# Mutating a minibinder against desulfoferrodoxin

A lysine projects from a helix of desulfoferrodoxin, offering a positive charge at its tip and a hydrocarbon stem along its length. It flanks the site where a 90-residue minibinder was modelled against this protein from Bacillota. The binding effects described here, like the structures, came from prediction rather than measurement.

Target: MDPKLFYQCNDCNAVLLELNGTLTQYCNHSQTLLAPNTVDATKEKHLPVLVFSDHQLQVKVGSIPHPMTTDHSILWIFVQTRNGGQYVQLTPEHPPEVFFTVESLDVIRVYAYCDVHGLWMVNNAELDYEEIVCSPEFPQGCIE

Starting binder: MELTEKEKKAVEEIAEKVKKKFPEDDIEYEIIEDPDNPDQALLIIFVNGQILAFLLPRKQIKKLSKSKFKRKKLVKFIVKSIREQKESLQ

Here is the predicted structure of the unmutated complex.
């Protein structure tokens, strides 16, 4: 999985998602790779916190709630999955959290974007999956 | 709920093994516990000042404290993540 996912336009501050190809072919403005976790800011307010339950992921930003004001807020959260992703835009009247319908084994990492302090990301180390074995009780494990 | 001494030691062992895989890099680590979510912690790895964050649920931390196998797997995951970060930065 390529961590070079988001770029930021140097002129207008737009954040761009590179799905395929080269951004220079699609934009006349210079862009900079938007590397996560590079800004010197309070990590407890910016690193996403993941709480998994049955078919649901609650993302909170962060362990100490980030401000949600017009001048300083989390603008969006992106959940990267094995075969895609889910994006949710936030507004100042919304708490810095989102609920997603997703399986915990599908979630690779989660990003949050602060309009002042940039991109932040956490890896899902819970990918320590349950062992799947071929048995009458777990027929899904009968896959080569 | 607070991490036990055995659990803290397991996470420290993982971090030290990761550090040994990158002897030319300045690697530090920190464990951040969330008061509102006592069932999990964040393992923060600093690689030359750049942050990687790994969410560790209490259930997984407990398994790591009891299983060298699972500790080895997490080390491999962290090492892979560090290598991917290095590629993305240059």
């Amino acid at each position: 999985m390529d961590p070079k996912l988001f770029y930021q336009c140097n002129d207008c501050n737009a954040v761009l998602l590179e799905l395929n190809g080269t951004l220079t072919q699609y934009c006349n403005h210079s862009q900079t790779l938007l590397a996560p976790n590079t800004v010197d800011a309070t990590k407890e307010k910016h690193l996403p916190v993941l709480v998994f339950s049955d078919h649901q992921l609650q993302v909170k930003v962060g362990s100490i709630p980030h401000p949600m004001t017009t001048d300083h807020s989390i603008l969006w959260i992106f959940v990267q999955t094995r075969n895609g992703g889910q994006y949710v835009q936030l507004t100042p009247e919304h708490p810095p959290e989102v609920f997603f319908t997703v399986e915990s084994l599908d979630v690779i990492r989660v990003y949050a974007y602060c309009d002042v302090h940039g991109l932040w990301m956490v890896n899902n180390a819970e990918l320590d999956y349950e062992e799947i074995v071929c048995s009458p009780e777990f027929p899904q494990g009968c896959i080569e | 709920m607070e991490l036990t001494e055995k659990e803290k030691k397991a996470v420290e062992e993982i971090a030290e093994k990761v550090k040994k895989k990158f002897p030319e890099d300045d690697i530090e680590y920190e464990i951040i516990e969330d008061p509102d979510n006592p069932d999990q912690a964040l393992l923060i790895i600093f690689v030359n000042g750049q942050i990687l964050a790994f969410l560790l649920p209490r259930k997984q931390i407990k398994k790591l404290s009891k299983s060298k196998f699972k500790r080895k797997k997490l080390v491999k995951f962290i090492v892979k993540s560090i290598r991917e970060q290095k590629e993305s930065l240059q």

That lysine, the target's K43, began in a salt bridge with binder E30. In the binder's third strand, A53 and L55 paired backbone to backbone with the target's N123 and A125, while the binder's second helix reached the target's P3. Each candidate mutated the working design, the best binder up to that point.

## Q60Y

Predicted affinity for the target improved after Q60Y, which was kept. In this binder loop, glutamine had hydrogen-bonded to the backbone of the target's A125. Tyrosine preserved that bond and also lay against the target's A125 and E126, while binder K63 gained a salt bridge to E126. The ring probably helped by covering more surface without giving up a polar group.

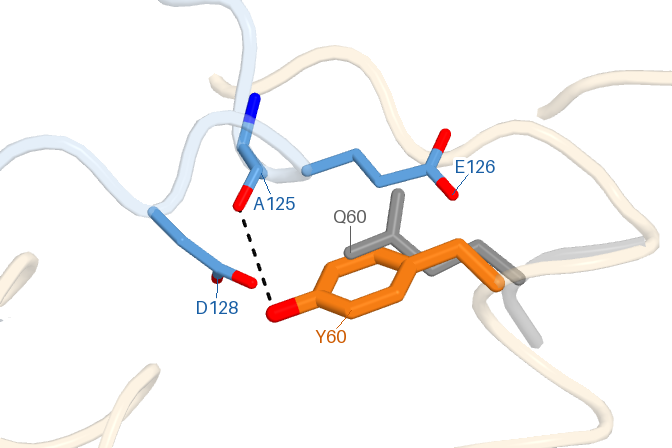
Q60Y beside target A125, E126 and D128, with the old side chain gray, the new one orange and target residues blue, as in all close-ups. Each close-up shows one of several predicted models, with close polar atoms joined by dashes; only those that persist from model to model count as bonds in the text.

## D34Y and F69K

Relative to the working design, D34Y with F69K made a better predicted binder, and both were carried forward. Loop residue 34 traded a salt bridge with the target's K60 for contact with its S63. Position 69, in the second helix, had no lasting hold on the target before or after, though lysine generally tolerates solvent better than phenylalanine. Elsewhere, binder I44 replaced I32 against the target's K43. Neither mutation could be credited alone.

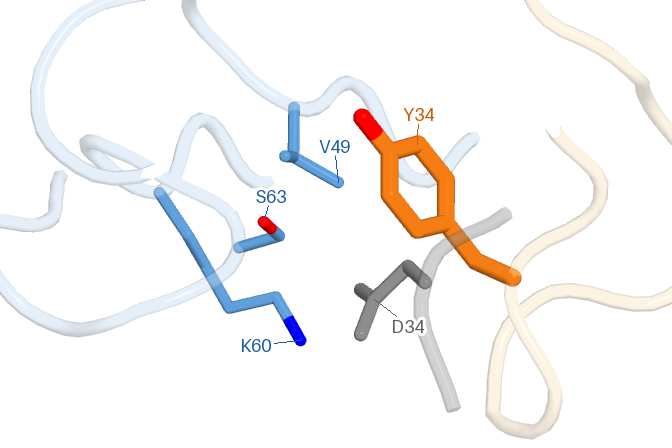
D34Y with target V49, K60 and S63.

## I51P

Had I51P been adopted, the target would have been held far more weakly, by prediction. In the third strand, isoleucine had rested against the target's N37 and K43 and made a backbone hydrogen bond to N37. With proline, no reliable binding arrangement emerged. Its constrained backbone and compact ring were probably poor substitutes for a branched side chain that favors strands.

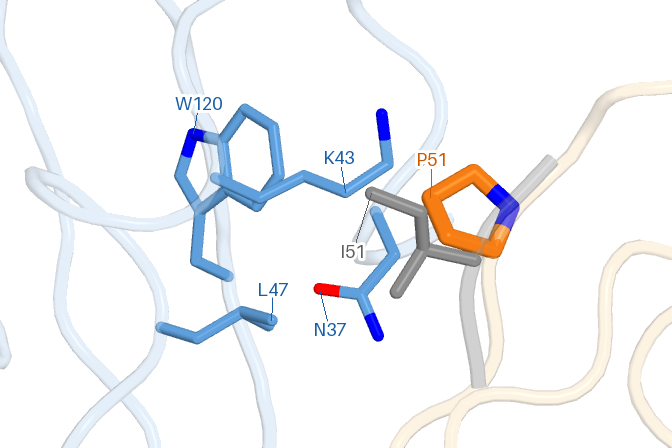
I51P with target N37, K43, L47 and W120.

## Q50R, L64E, F77L and S88L

Carrying Q50R, L64E, F77L and S88L, the binder was predicted to bind more readily, and it became the working design. In the second helix, L88 settled against the target's K4 and L33, where serine had only grazed L33 and A35. Residue 77, in the same helix, shifted from the target's N123 to A125. Strand residue 50 lost its contact with the target's T38, and loop residue 64 made no persistent contact in either form. The added nonpolar surface at 88 was a plausible contributor, but it was not isolated.

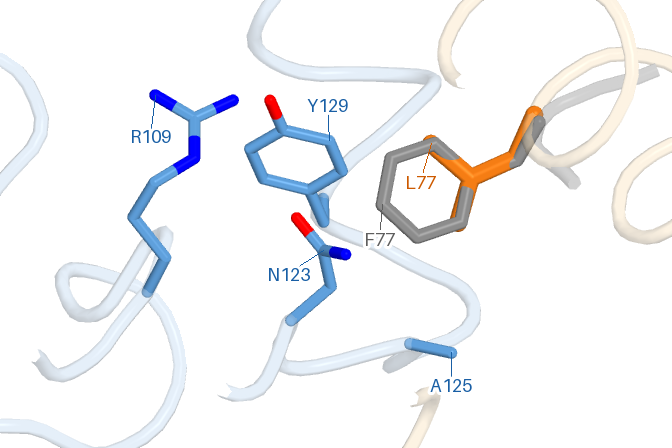
F77L with target R109, N123, A125 and Y129.

## L74M

The modelled complex suggested that L74M loosened binding greatly, and it was discarded. Leucine in the second helix had only brushed the target's A125, whereas methionine reached its Y129. Meanwhile, binder Y60 lost a hydrogen bond to the backbone of the target's L127. The longer side chain may have disturbed the neighboring fit.

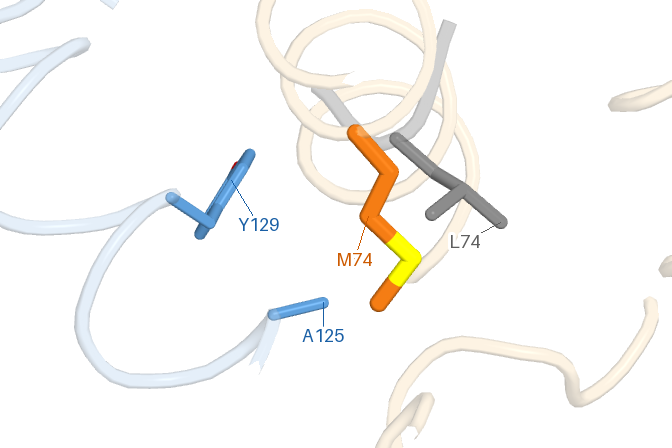
L74M with target A125 and Y129.

## D36E and Y60Q

D36E with Y60Q left predicted affinity far below that of the working design, and the pair was rejected. Loop residue 36 merely skimmed the target's K60 as either acid. Glutamine at binder position 60 hydrogen-bonded to the backbone of the target's A125 and L127 but lacked the tyrosine's contact with E126. Losing the ring was a possible cause, although this candidate could not separate the mutations.

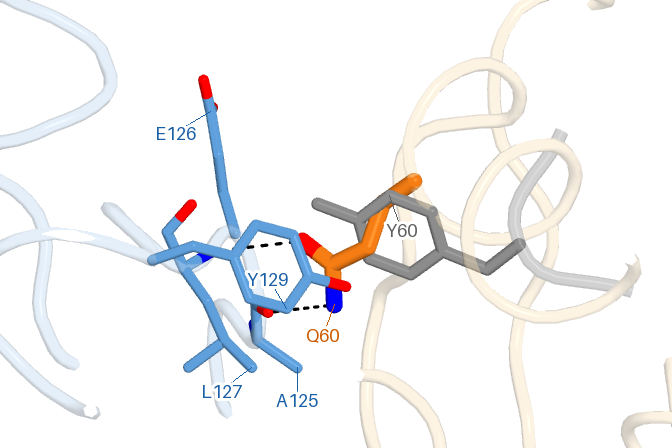
Y60Q with target A125, E126, L127 and Y129.

## I51P

Predicted affinity fell when I51P was tried in the current working design, so isoleucine stayed. This time the backbone hydrogen bond to the target's N37 survived, presumably through the carbonyl, since proline has no amide hydrogen. The close fit against the target's N37 and K43 vanished, however, and binder F46 moving against K43 did not compensate. The isoleucine side chain itself appeared to matter.

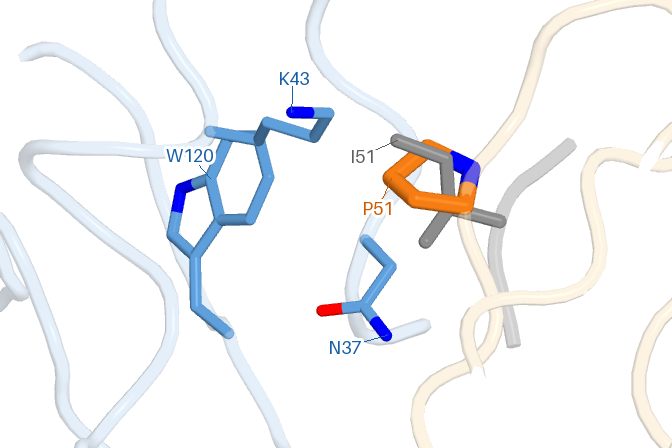
I51P with target N37, K43 and W120.

## Y60Q

On its own, Y60Q made a poorer predicted binder than the working design and was set aside. Glutamine retained the contacts with the target's E126 and L127, reached its Y129 and added a hydrogen bond to the backbone of A125. These contacts did not explain the decline. Together with Q60Y, the result suggested that a rigid ring suited this loop better than a flexible amide.

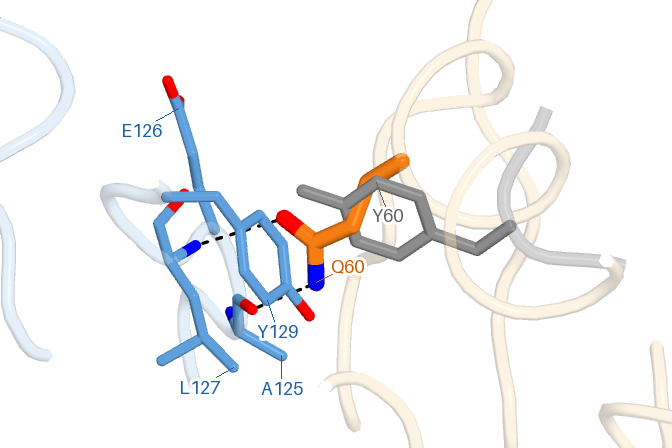
Y60Q with target A125, E126, L127 and Y129.

## E84L

With E84L, the target was expected to be held far more weakly, so glutamate remained. Both side chains lay against the target's P3 from the second helix, and the contacts gave no reason for the loss. Glutamate may have suited a partly exposed position, using its stem for contact while leaving its charge in water.

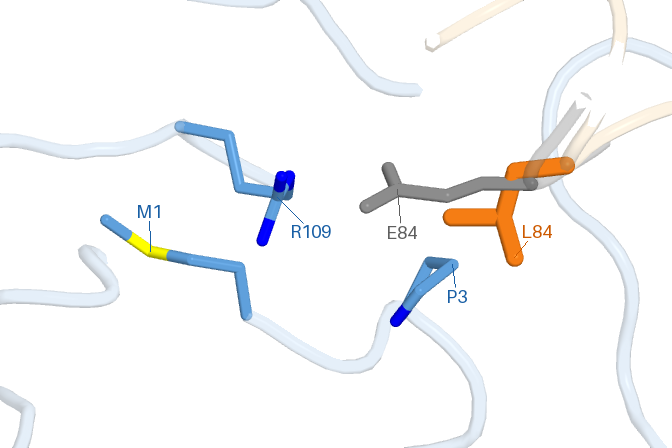
E84L with target M1, P3 and R109.

## E30W

Bearing E30W, the binder was computed to bind far less readily, and the mutation was dropped. Glutamate in the first strand had formed a salt bridge with the target's K43, which tryptophan hardly reached. A large neutral ring apparently could not replace the complementary charge.

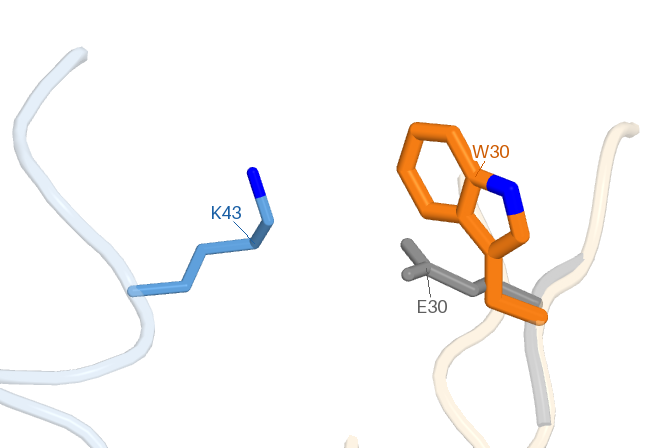
E30W with target K43.

## F54Q

The model indicated that F54Q loosened binding sharply, so phenylalanine was retained. Its ring, in the third strand, had rested on the target's N123, whereas glutamine only skirted N123 through A125. Binder A53 lost one of its hydrogen bonds to N123, and binder L55 lost its backbone pairing with A125. The ring probably steadied the strand on which its neighbors' bonds depended.

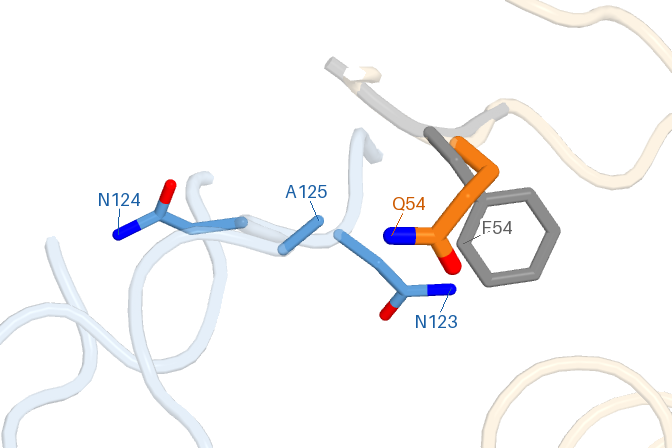
F54Q with target N123, N124 and A125.

## I44W

I44W diminished predicted affinity greatly and was not kept. Isoleucine in the second strand had touched the target's K43, and tryptophan spread further, onto the target's E44 and L47. However, the salt bridge from binder E30 to K43 disappeared. As with E30W, a large decline accompanied the loss of that bridge, here perhaps through crowding.

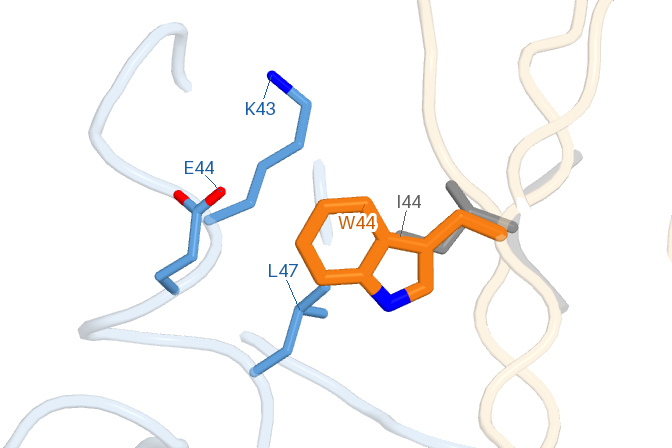
I44W with target K43, E44 and L47.

## A53Y, L55S, Y60W and K70E

Predicted affinity dropped steeply after A53Y, L55S, Y60W and K70E, and all were discarded. No dependable complex could be modelled. Previously, binder A53 had fitted against the target's L47 and V122, binder L55 against its L50, and binder Y60 and helix residue K70 against its L127. Tyrosine may have overfilled the alanine's space, serine removed nonpolar surface, tryptophan lacked the hydroxyl, and glutamate brought negative charge toward an acidic helix. The blame could not be apportioned.

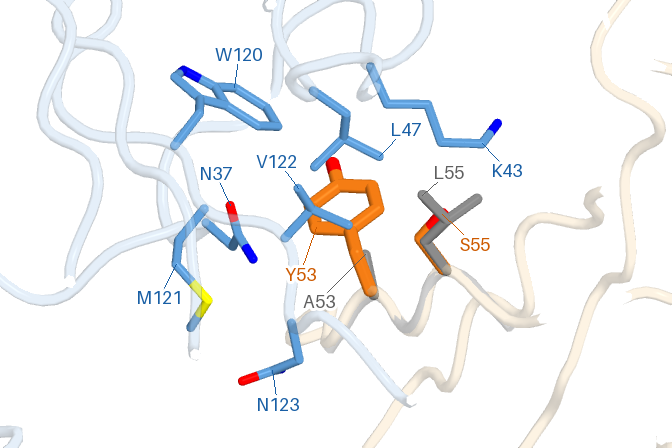
A53Y and L55S, laid onto the earlier design's pose, with target N37, K43, L47, W120, M121, V122 and N123.

## L77F and L89A

Compared with the working design, L77F with L89A made a poorer predicted binder, and neither was adopted. Both sat in the second helix. Phenylalanine extended the contact at 77 from the target's A125 to its N123 and L127, while alanine gave up a faint contact with the target's A35 and T38. Either mutation could have been responsible, and the broader contact brought no net benefit.

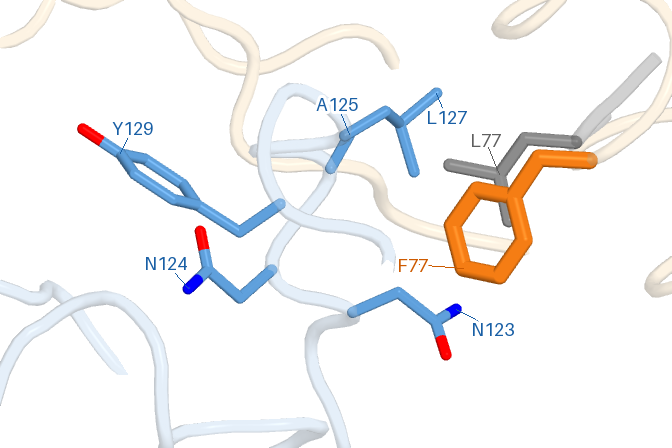
L77F with target N123, N124, A125, L127 and Y129.

## D36E

With D36E alone, the target was predicted to be held more tightly, and the mutation entered the working design. Aspartate had scarcely reached the target's K60. Glutamate, one methylene longer, formed a salt bridge with it and lay across the target's V49 and V51. Binder Y34 also gained a hydrogen bond to the backbone of the target's L50. The extra reach probably helped, but context mattered, since alongside Y60Q this glutamate had made no such bridge.

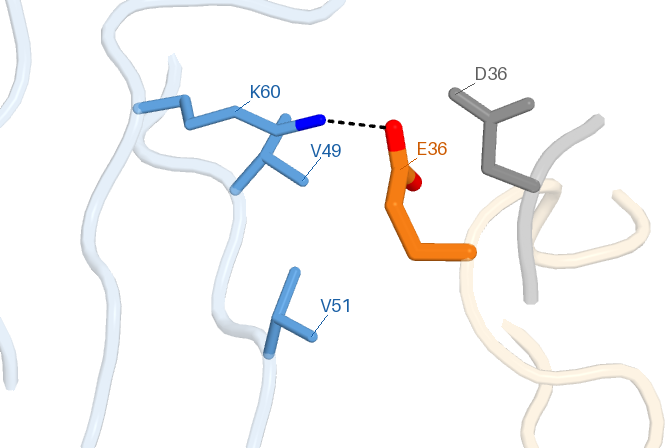
D36E with target V49, V51 and K60.

## Y60N and L74Y

Carrying Y60N and L74Y, the binder was expected to bind far less readily, and both were rejected. Binder Y60 had been touching the target's L127 and hydrogen-bonding to L127 and D128. Asparagine, probably too short, maintained none of this. Tyrosine at 74 pressed more closely on the target's A125, but its own effect could not be separated.

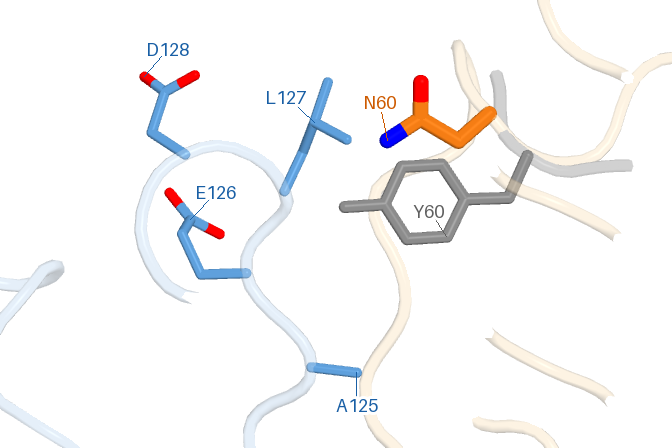
Y60N with target A125, E126, L127 and D128.

## F46Y

The modelled complex suggested that F46Y tightened binding, and it was carried forward. Phenylalanine in the second strand had made no lasting target contact, and tyrosine only brushed the target's K43. Farther away, binder Y60 gained a hydrogen bond to the target's E126. A hydroxyl may have suited the polar surroundings of the lysine, though so light a contact explained little.

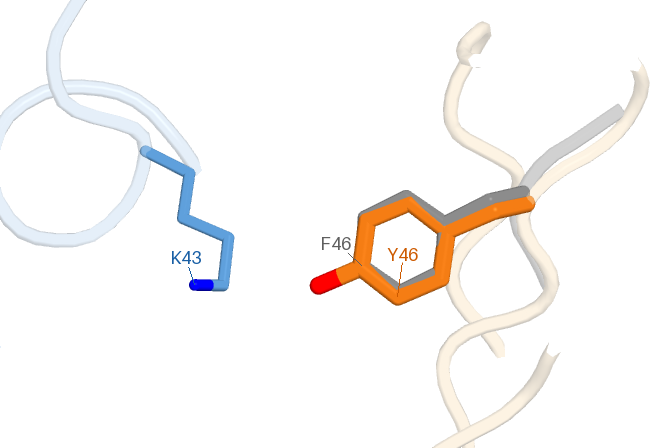
F46Y with target K43.

## K70R, L74F, E84Y and L88V

K70R, L74F, E84Y and L88V together left predicted affinity far below that of the working design, and none was kept. All lay in the second helix. Arginine preserved the salt bridge to the target's D128 but lost the one to E131 and the contact with L127. F74 leaned on the target's A125, and Y84 moved from the target's P3 to D2. Where leucine at 88 had covered the target's P3, K4, L33 and A35, the shorter valine reached only L33. These losses probably added up, but none was tested alone.

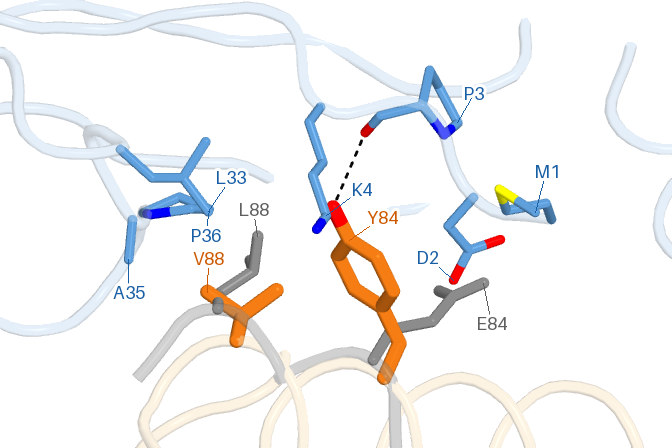
L88V and E84Y with target M1, D2, P3, K4, L33, A35 and P36.

## What the predictions favor

The best design was the one completed by F46Y. It carried D34Y, D36E, F46Y, Q50R, Q60Y, L64E, F69K, F77L and S88L, had a confidently modelled interface, and was predicted to bind far better than the starting binder.

Final binder: MELTEKEKKAVEEIAEKVKKKFPEDDIEYEIIEYPENPDQALLIIYVNGRILAFLLPRKYIKKESKSKKKRKKLVKLIVKSIREQKELLQ

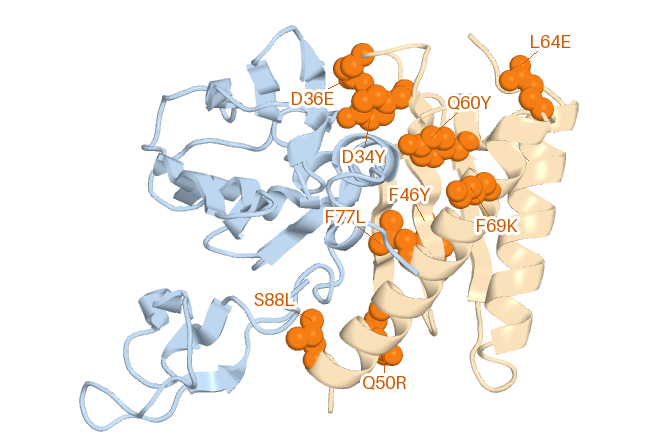
The final complex, with the target pale blue, the binder pale orange and side chains that differ from the start shown as orange spheres.

The predictions favored a binder strand paired with the target's N123 and A125, with isoleucine at 51 and phenylalanine at 54. A small A53 and a nonpolar L55 completed that strand, though they were never varied singly. The target's lysines were best met by glutamates, binder E30 for K43 and binder E36 for K60, with binder I44 and Y46 also beside K43.

Along the target's acidic stretch from E126 to E131, the favored binder offered tyrosine at 60 and lysines at 59, 70 and 73. Near the target's N-terminus it offered glutamate at 84 and, on evidence from grouped mutations, leucine at 88.

The predictions argued against proline at binder position 51, tryptophan at 30 or 44, amide side chains at 54 or 60, leucine at 84 and methionine at 74. Added contact was a poor guide when it came at the expense of an existing salt bridge or backbone hydrogen bond.